# Editing an antibody against a Pseudomonas lysozyme inhibitor domain

The target was a C-type lysozyme inhibitor domain-containing protein from Pseudomonas sp. PA15(2017).

Target sequence: MPAAALVAACMIQVGCGSAPEERFELPGAGPTEIEKSTYQCEGGTTVAVTYANRGDTSVTLLTPPDEKEVLLVRVIAASGAKYVGDRYEWWTKGDSASYTKYADEEISLQCVETK

Starting antibody Fv, numbered sequentially along each chain: VH: QVQLPESGPRLVKPSETLSLTCSVSGEIINSPFQMWTWIRQHPGKGLEWIGNIFYRGLTQYSPSLKTRLTISIDTSKNQFYLRLNSATAADTAVYYCARNSPIEEEGGLRGAAMDVWGQGTTVTVSS VL: DIVMTQSPLSLPVTPGEPASISCRSSQSLVERNGNSDLDWYLQKPGQSPQLLIYLASIRFSGVPDRFSGSGSGTYFTLKISRVEAEDVGVYYCMQDYKTPYTFGQGTKVEIK

Predicted starting complex, target first:
């Protein structure tokens, strides 16, 4: 039922054969650089992380255990790199990182990068 | 104020297990951000990192020692431990424990480094 | 493993004069926030090592301002602007960027 209204709107416009796909790009100069890492965390869990950097902009895609990816954005930190988003914090220091999930009770795990 | 005395046998026979205790005083082992560290120094030589442990038991080991090495922690006793199996004369060294911790500074800038060290204990492996 | 190479290994000094110690790493020590994970330690005779400098250039609390660190990436320098008798000992650079953490060979500073 809702699909018929959307199709009708598309058929009105010249060039409708290729609906424009809006993309969100990270701000910054140069290419976006991607790095993927896997971490072994306390309690036997594994956390997958994708880091994306473009100029001064840094984000990460964090895959919590048994959850969908979340986007975290780098914030100012004195040491390592600290990323926050939604109820999650990911803070890297060399080969190690800390994972924090803010819920009714805070969950905090130390993690080390698998080699 | 924080102190990290090392203790254990000073003489170990070859093929036996080298076992040391680091007793932490002036602070309770319960921070997720700190690594508790073993370092050794061979006679007349430089410093060698052995490994780290986080308070819930996650470890990182020197690859050259990993097959013989166990680092463990007992937070109820506020202690962490070094166990190095199959000792040889090459394990003769001064052994240090250290705290590798974020360093808080005015204005929020925070690095991480070994800011507190034990006094060291000499272990000799000799027949 | 990341190899840390110090120069010189022995540095006799006259009190009141400057001293400079270099440290090279076999790989870049720059982490994702742009800082270099290089620390300097001093081991005075008969003592445990003590932290002097972290993040290549930041003095630890209580360290006199005659000590300064500089450098980034793979090359780092510790300078003592005017050496005092209490500054004798062995200086180590160390990387804590990737395990295994590794130290330089040490630079022995002594009064000549």
């Amino acid at each position: 039922m809702p699909a018929a209204a959307l199709v009708a709107a598309c058929m009105i416009q010249v060039g409708c054969g290729s609906a424009p796909e809006e993309r969100f790009e990270l701000p910054g100069a140069g290419p976006t650089e991607i790095e993927k890492s896997t971490y072994q965390c306390e309690g036997g869990t594994t956390v997958a992380v994708t880091y994306a950097n473009r100029g001064d902009t840094s984000v990460t895609l964090l895959t919590p255990p048994d959850e969908k990816e979340v986007l975290l954005v780098r914030v100012i930190a004195a040491s390592g790199a600290k990323y926050v988003g939604d109820r999650y914090e990911w803070w890297t220091k060399g080969d190690s990182a800390s994972y924090t999930k803010y819920a009714d009770e805070e969950i905090s795990l130390q993690c080390v990068e698998t080699k | 104020q924080v102190q990290l005395p090392e203790s254990g046998p000073r003489l170990v026979k070859p093929s036996e297990t080298l076992s040391l205790t680091c007793s932490v005083s002036g602070e309770i082992i319960n921070s997720p951000f700190q690594m508790w560290t073993w370092i050794r120094q061979h006679p007349g030589k430089g410093l060698e990192w052995i490994g780290n442990i986080f308070y819930r038991g996650l470890t990182q080991y020197s690859p050259s020692l990993k097959t013989r090495l166990t680092i463990s922690i007992d937070t109820s006793k506020n202690q962490f431990y070094l166990r190095l199996n199959s000792a040889t004369a090459a394990d003769t060294a001064v052994y240090y424990c250290a705290r590798n911790s974020p360093i808080e500074e005015e204005g929020g800038l925070r690095g991480a480094a070994m800011d507190v060290w034990g006094q060291g204990t000499t272990v000799t492996v000799s027949s | 493993d990341i190899v840390m190479t110090q120069s010189p290994l022995s540095l006799p000094v006259t009190p009141g004069e400057p001293a400079s110690i270099s440290c090279r790493s076999s790989q870049s020590l720059v982490e994702r926030n742009g800082n270099s994970d290089l620390d300097w330690y001093l081991q005075k005779p008969g003592q445990s090592p003590q932290l002097l400098i972290y993040l290549a250039s930041i003095r630890f609390s209580g360290v006199p301002d005659r000590f300064s660190g500089s450098g980034s990436g793979t090359y780092f320098t510790l300078k003592i602007s005017r050496v005092e008798a209490e500054d004798v000992g062995v200086y180590y650079c160390m990387q804590d960027y990737k395990t295994p953490y590794t130290f330089g060979q040490g630079t022995k500073v002594e009064i000549k």

Every structure and outcome here was predicted by computer, and none was measured.

## 1. Heavy-chain Phe54→Leu and light-chain Tyr97→Leu

In the starting design, the first reference, heavy-chain Phe54 rested against target Gln110, and light-chain Tyr97 shared a backbone hydrogen bond with target Asp95. Replacing both with leucine was predicted to be severely damaging. The variant had no reliable docked position, so the loss could not be traced to either ring.

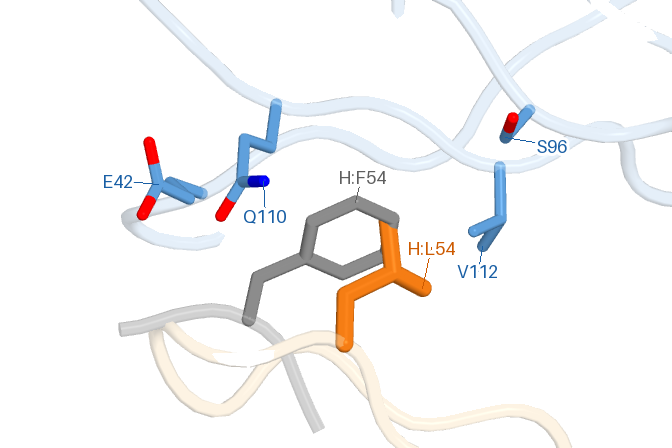
Heavy-chain Phe54→Leu near target Gln110 and Val112, with the old side chain gray, the new one orange and target residues blue. These views use one predicted model apiece and draw its polar contacts as dashes; the text follows the consensus of the predictions, so the two can differ.

## 2. Heavy-chain Phe33→Leu and Tyr55→Val

Heavy-chain Phe33 lay against target Ser98, while Tyr55 had no consistent partner. The modelled interface improved, and this variant became the reference. Leu33 only grazed target Gln110, Val55 made no lasting contact, and heavy-chain Pro32 lost its backbone hydrogen bond to target Gln110. These contacts did not explain the gain.

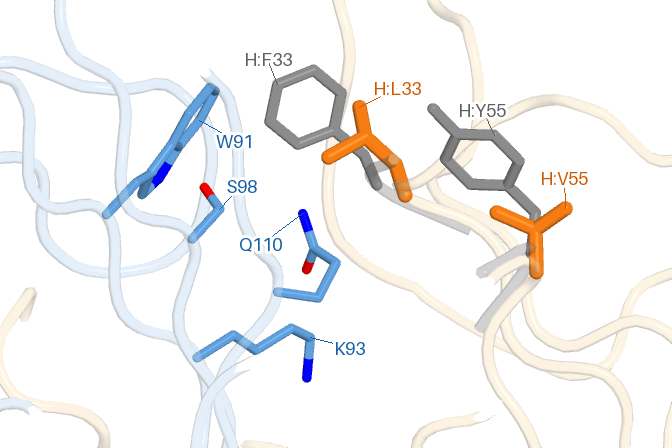
Heavy-chain Phe33→Leu and Tyr55→Val, with target Trp91, Lys93, Ser98 and Gln110.

## 3. Heavy-chain Leu58→Met and Gly111→Met

Heavy-chain Leu58 sat against target Glu42, Cys111 and Val112, and the backbone of heavy-chain Gly111 hydrogen-bonded to target Ser79. The pair was predicted to be damaging and was dropped. Met58 traded target Cys111 for Cys41, and Met111 merely brushed target Ser79. Losing that backbone bond may have outweighed gains elsewhere, though neither edit was isolated.

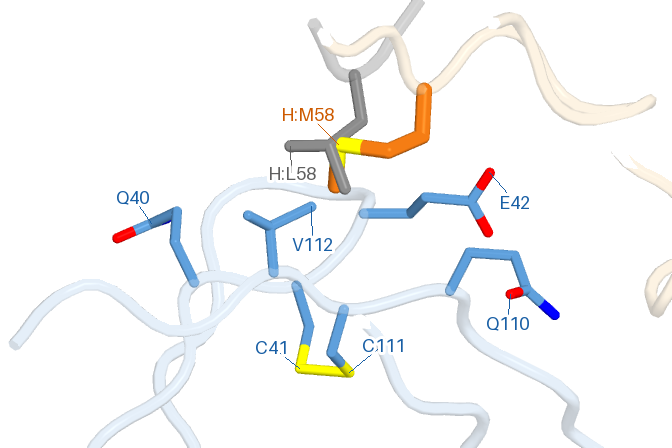
Heavy-chain Leu58→Met beside target Cys41, Glu42, Cys111 and Val112.

## 4. Heavy-chain Arg110→Tyr

Heavy-chain Arg110 leaned on target Ala78. Tyrosine was predicted to be tolerated, with essentially no change, so the reference stood. The ring made only glancing contact with target Ala78 and Ser79, suggesting that arginine's charge had contributed little.

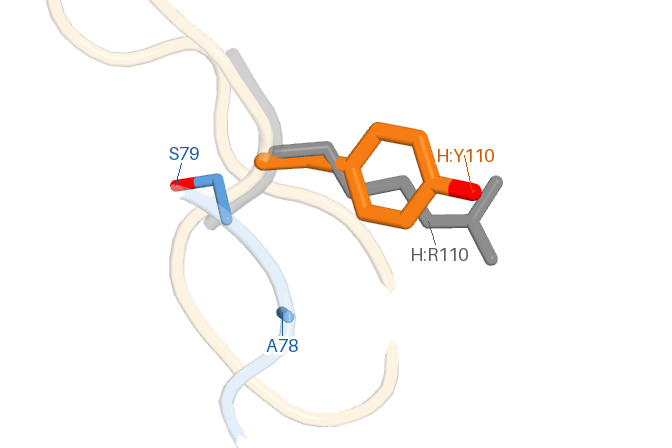
Heavy-chain Arg110→Tyr near target Ala78 and Ser79.

## 5. Heavy-chain Glu105→Leu, Arg110→Tyr and Ala112→Ile

In this heavy-chain loop, CDR-H3, Glu105 had no regular partner, Arg110 touched target Ala78, and Ala112 touched target Lys93. The modelled interface improved greatly, and all three edits entered the reference.

Ile112 packed against target Ser79, Trp91 and Lys93, while Tyr110 also reached Trp91. Both hydrogen-bonded through their backbones to target Ser79, and Leu105 skimmed target Ala78. A larger nonpolar surface probably suited the tryptophan ring and the lysine's hydrocarbon stem. Since Tyr110 alone had been neutral, the gain apparently needed at least one of its companions.

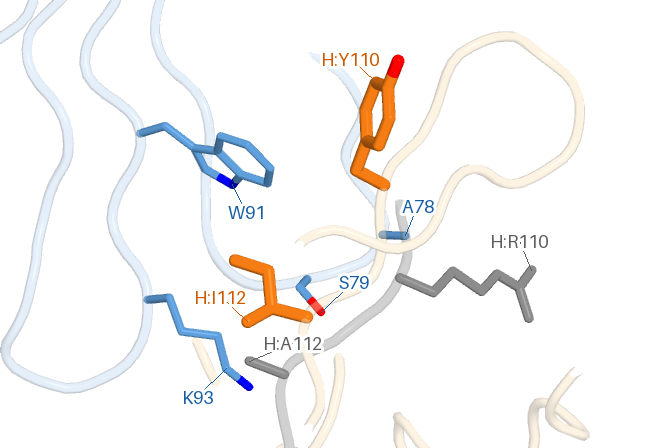
Heavy-chain Ala112→Ile and Arg110→Tyr, with target Ala78, Ser79, Trp91 and Lys93.

## 6. Light-chain Leu55→Asn

Light-chain Leu55 covered target Ala78 and Ser79. With asparagine, the modelled interface deteriorated, and leucine stayed. Asn55 hydrogen-bonded to both residues, but light-chain Asn33 lost its own bond to the target Ala78 backbone. The new bonds may not have repaid the cost of pulling an amide out of water.

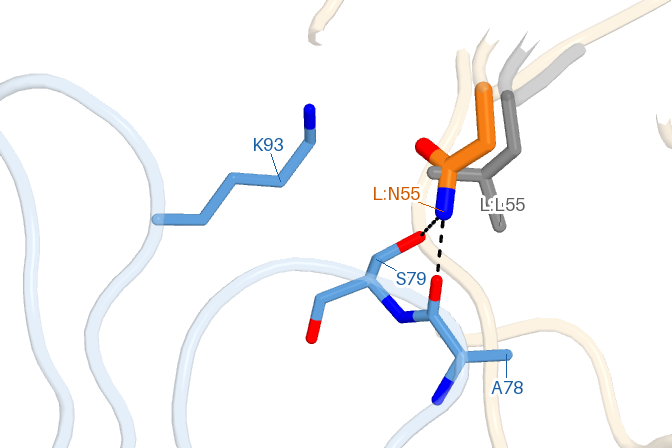
Light-chain Leu55→Asn near target Ala78, Ser79 and Lys93.

## 7. Heavy-chain Arg56→Asn and Ile112→Val

Heavy-chain Arg56 formed a salt bridge with target Glu42 and a hydrogen bond to the target Ser108 backbone. Heavy-chain Ile112 lay across target Ser79, Trp91 and Lys93. Prediction rated the pair highly damaging, and it was discarded. Asn56 hydrogen-bonded to target Glu42 but missed Ser108, and Val112 fell short of target Trp91. Lost reach at either site could have been responsible.

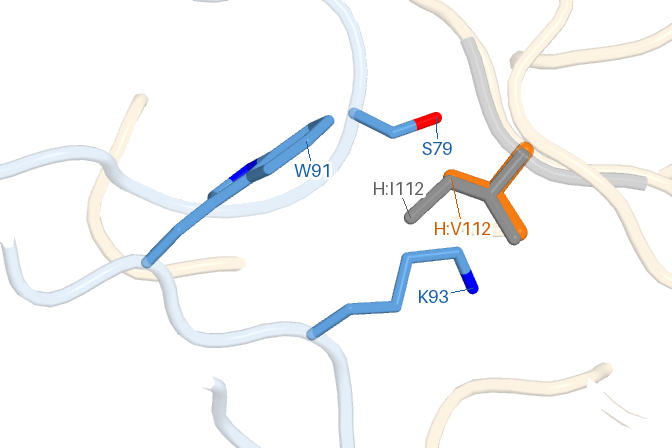
Heavy-chain Ile112→Val beside target Ser79, Trp91 and Lys93.

## 8. Heavy-chain Ile112→Ser

This variant changed only heavy-chain Ile112, which packed against target Ser79, Trp91 and Lys93. The modelled interface deteriorated sharply, so isoleucine remained. Ser112 kept the backbone hydrogen bond to target Ser79 but none of the packing, which pointed to nonpolar bulk as the important feature.

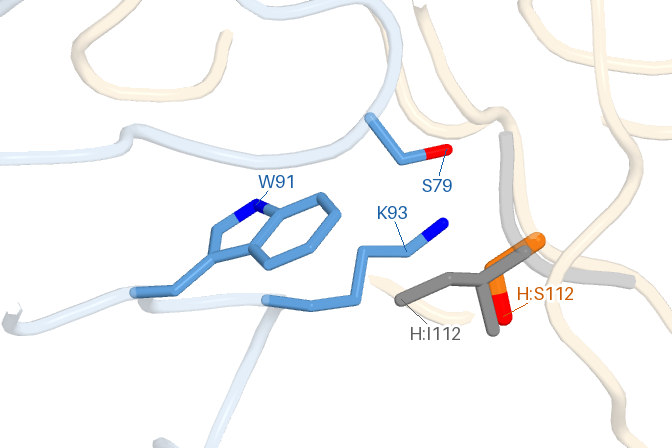
Heavy-chain Ile112→Ser with target Ser79, Trp91 and Lys93.

## 9. Heavy-chain Leu58→Pro and light-chain Asp96→Ser

Heavy-chain Leu58 contacted target Glu42, Gln110, Cys111 and Val112, and light-chain Asp96 formed a salt bridge with target Lys93. Together the edits were predicted to be very damaging, and neither was kept. The pose shifted, placing Pro58 against target Trp91, while Ser96 held target Lys93 only through a backbone hydrogen bond. Proline's constraint on the loop and the missing charge were both plausible causes.

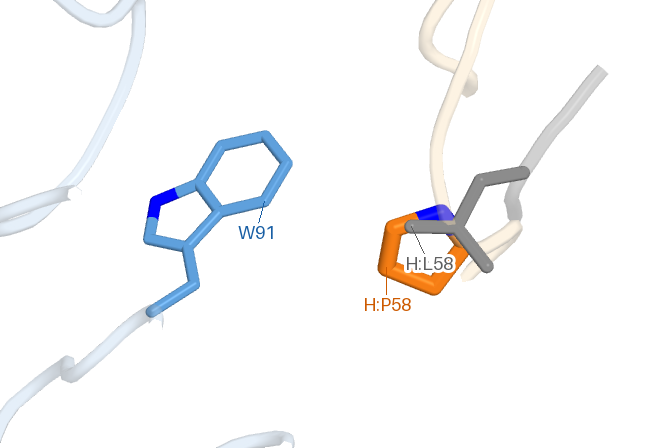
Heavy-chain Leu58→Pro and target Trp91, with the old binder laid onto the new pose.

## 10. Heavy-chain Arg56→Asn and light-chain Arg32→Pro

Both arginines made salt bridges, heavy-chain Arg56 with target Glu42 and light-chain Arg32 with target Glu35. Arg32 also lay against target Tyr51. A large deterioration of the modelled interface left the reference unchanged. Asn56 again bonded to target Glu42 without reaching Ser108, and Pro32 packed against target Ala81 instead. Heavy-chain Ile112 also slipped off target Trp91. The shorter, neutral replacements probably suited these acidic sites poorly.

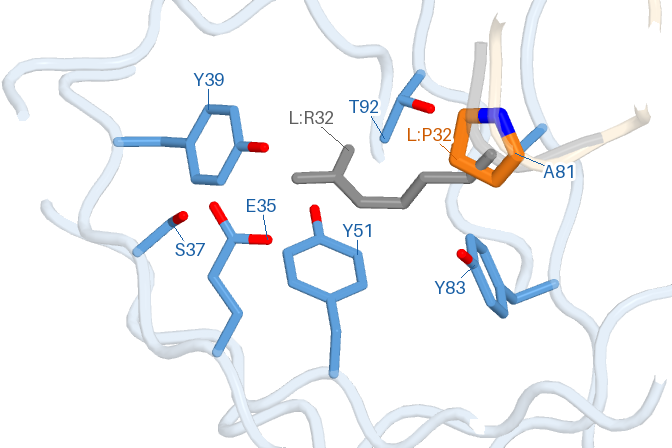
Light-chain Arg32→Pro near target Glu35, Tyr51 and Ala81.

## 11. Heavy-chain Leu58→Val and Tyr110→Phe, light-chain Asn35→Pro

Heavy-chain Leu58 spanned target Glu42 and Gln110 to Val112, heavy-chain Tyr110 engaged target Ser79 and Trp91, and light-chain Asn35 hydrogen-bonded to the target Ala78 backbone. The combination was predicted to be strongly damaging and was set aside.

Phe110 preserved tyrosine's contacts, making the other edits likelier causes. Val58 lost target Gln110 and Cys111. Pro35 could not donate a hydrogen bond, and light-chain Asn33 also let go of the target backbone at Ala77 and Ala78.

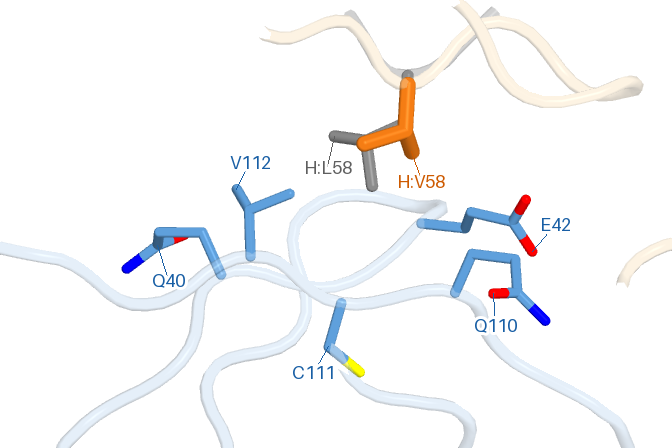
Heavy-chain Leu58→Val with target Glu42, Gln110, Cys111 and Val112.

## 12. Heavy-chain Arg56→Glu and Gly111→Leu, light-chain Tyr97→Phe

Heavy-chain Arg56 held target Glu42 and Ser108. Heavy-chain Gly111 just brushed target Ala78 and Ser79, as light-chain Tyr97 did target Gly94 and Asp95. Here the modelled interface deteriorated steeply, and the reference stood.

Glu56 put a negative charge beside target Glu42, probably causing repulsion. Leu111 scarcely met target Ser79 and may have displaced neighbouring heavy-chain Ile112, which lost target Ser79 and Trp91. Phe97's new backbone bond to target Asp95 did not compensate.

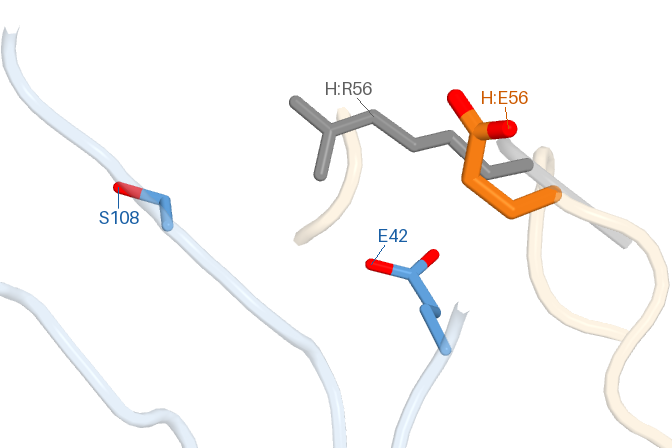
Heavy-chain Arg56→Glu near target Glu42 and Ser108.

## 13. Heavy-chain Leu58→Gly

This edit removed the heavy-chain side chain that lay over target Glu42, Gln110, Cys111 and Val112. It was predicted to be severely damaging, and leucine was retained. Gly58 hardly reached target Glu42, and heavy-chain Arg56 lost its salt bridge there. Leucine probably both filled the site and steadied its loop.

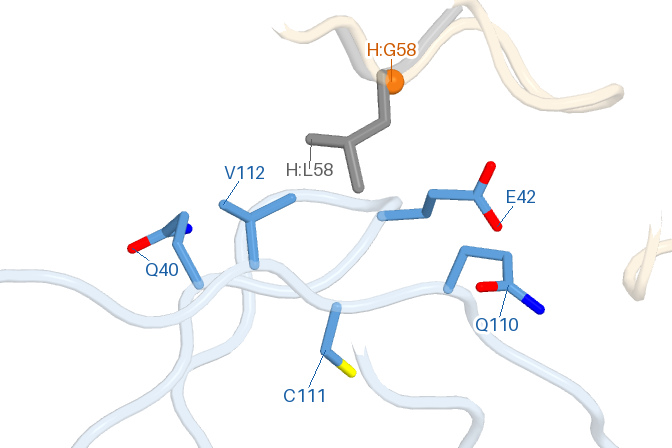
Heavy-chain Leu58→Gly beside target Glu42, Gln110, Cys111 and Val112.

## 14. Heavy-chain Ser31→Ala

Heavy-chain Ser31 had no persistent contact with the target. Alanine was predicted to be advantageous and joined the reference. Ala31 only grazed target Gln110, but heavy-chain Asn30 gained hydrogen bonds to target Gln110 and the Ser108 backbone, and heavy-chain Pro32 settled against target Trp91. The benefit therefore seemed indirect, through a better-seated loop. It came despite the loss of heavy-chain Arg56's salt bridge.

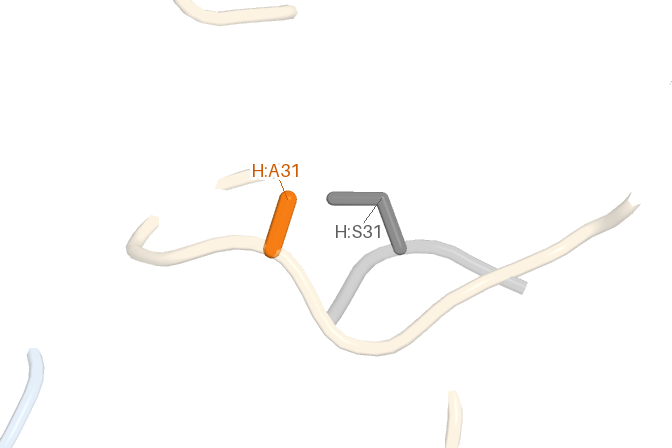
Heavy-chain Ser31→Ala, with no target residue close enough to be drawn.

## 15. Heavy-chain Leu33→Tyr and Gly57→Gln, light-chain Tyr101→Ala

Heavy-chain Leu33 by now nestled against target Trp91, Ser96, Ala97 and Ser98, with a backbone hydrogen bond to target Gln110. Heavy-chain Gly57 lightly touched target Glu42, and light-chain Tyr101 skimmed target Ser96. The modelled interface deteriorated greatly, and the edits were dropped.

Tyr33 kept only faint contact with target Gln110, Gln57 and Ala101 had no steady partners, and the recent gains at heavy-chain Asn30 and Pro32 vanished. An aromatic ring may have been too bulky at position 33, as the second variant also hinted, but neither variant isolated it.

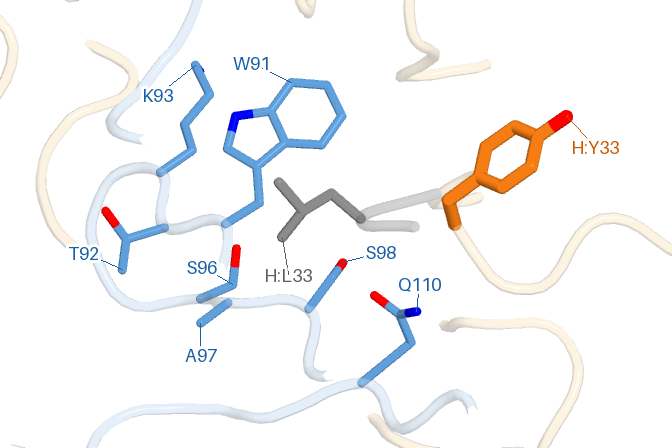
Heavy-chain Leu33→Tyr near target Trp91, Ser96, Ala97, Ser98 and Gln110.

## 16. Heavy-chain Leu105→Pro

Heavy-chain Leu105 made only marginal contact with target Ala78. Proline was predicted to be damaging, so leucine stayed. Pro105 had no stable contact, light-chain Asp96 lost a backbone hydrogen bond to target Lys93, and heavy-chain Leu58 left target Cys41. Proline may have altered the loop's shape and shifted the wider fit.

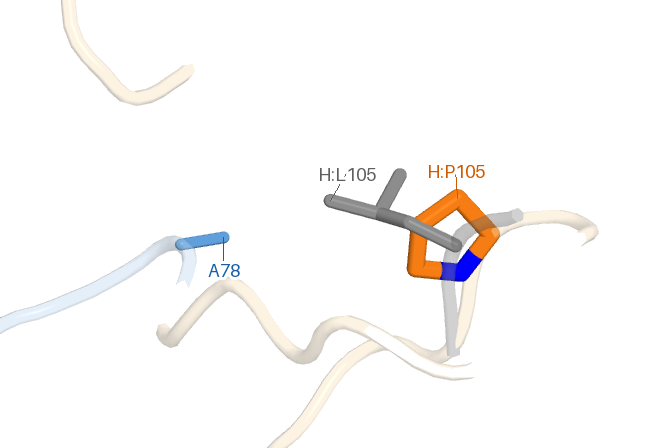
Heavy-chain Leu105→Pro near target Ala78.

## What this target wants from a binder

The best design was variant 14, with a confidently modelled interface predicted to be far better than the starting one. It carried heavy-chain Ser31→Ala, Phe33→Leu, Tyr55→Val, Glu105→Leu, Arg110→Tyr and Ala112→Ile.

Final sequence: VH: QVQLPESGPRLVKPSETLSLTCSVSGEIINAPLQMWTWIRQHPGKGLEWIGNIFVRGLTQYSPSLKTRLTISIDTSKNQFYLRLNSATAADTAVYYCARNSPIELEGGLYGIAMDVWGQGTTVTVSS VL: DIVMTQSPLSLPVTPGEPASISCRSSQSLVERNGNSDLDWYLQKPGQSPQLLIYLASIRFSGVPDRFSGSGSGTYFTLKISRVEAEDVGVYYCMQDYKTPYTFGQGTKVEIK

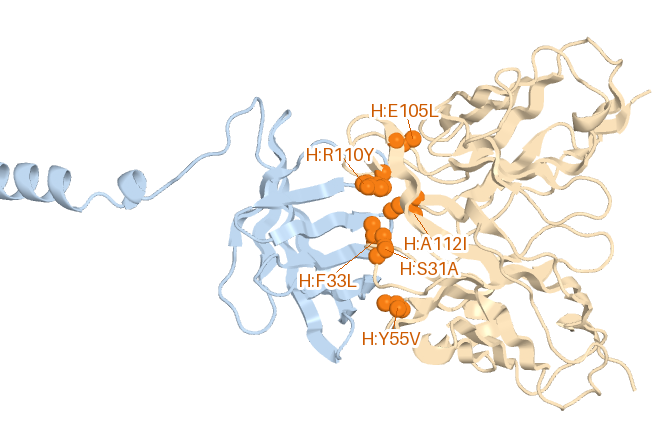
The final complex, with the target pale blue, the binder pale orange and side chains that differ from the start as orange spheres.

The predictions favored nonpolar packing at three sites, each supported by a single-edit variant: heavy-chain Ile112 against target Ser79, Trp91 and Lys93; heavy-chain Leu58 against target Glu42, Cys111 and Val112; and light-chain Leu55 over target Ala78 and Ser79. Heavy-chain Leu33 and Tyr110 added to the cover on target Trp91, and alanine was preferred to serine at heavy-chain position 31.

Polar contacts surrounded this packing, though the evidence for them came from combined edits. The predictions favored keeping light-chain Arg32 facing target Glu35, light-chain Asp96 facing target Lys93, and light-chain Asn35 bonding to the target Ala78 backbone. Heavy-chain Arg56 may have mattered for its reach to target Ser108, since its salt bridge proved dispensable.

The predictions argued against shrinking the key nonpolar side chains or trading them for polar ones, even when that added hydrogen bonds. Variants also fared poorly when they placed an acid beside target Glu42, enlarged heavy-chain Gly111 or introduced proline into the binding loops.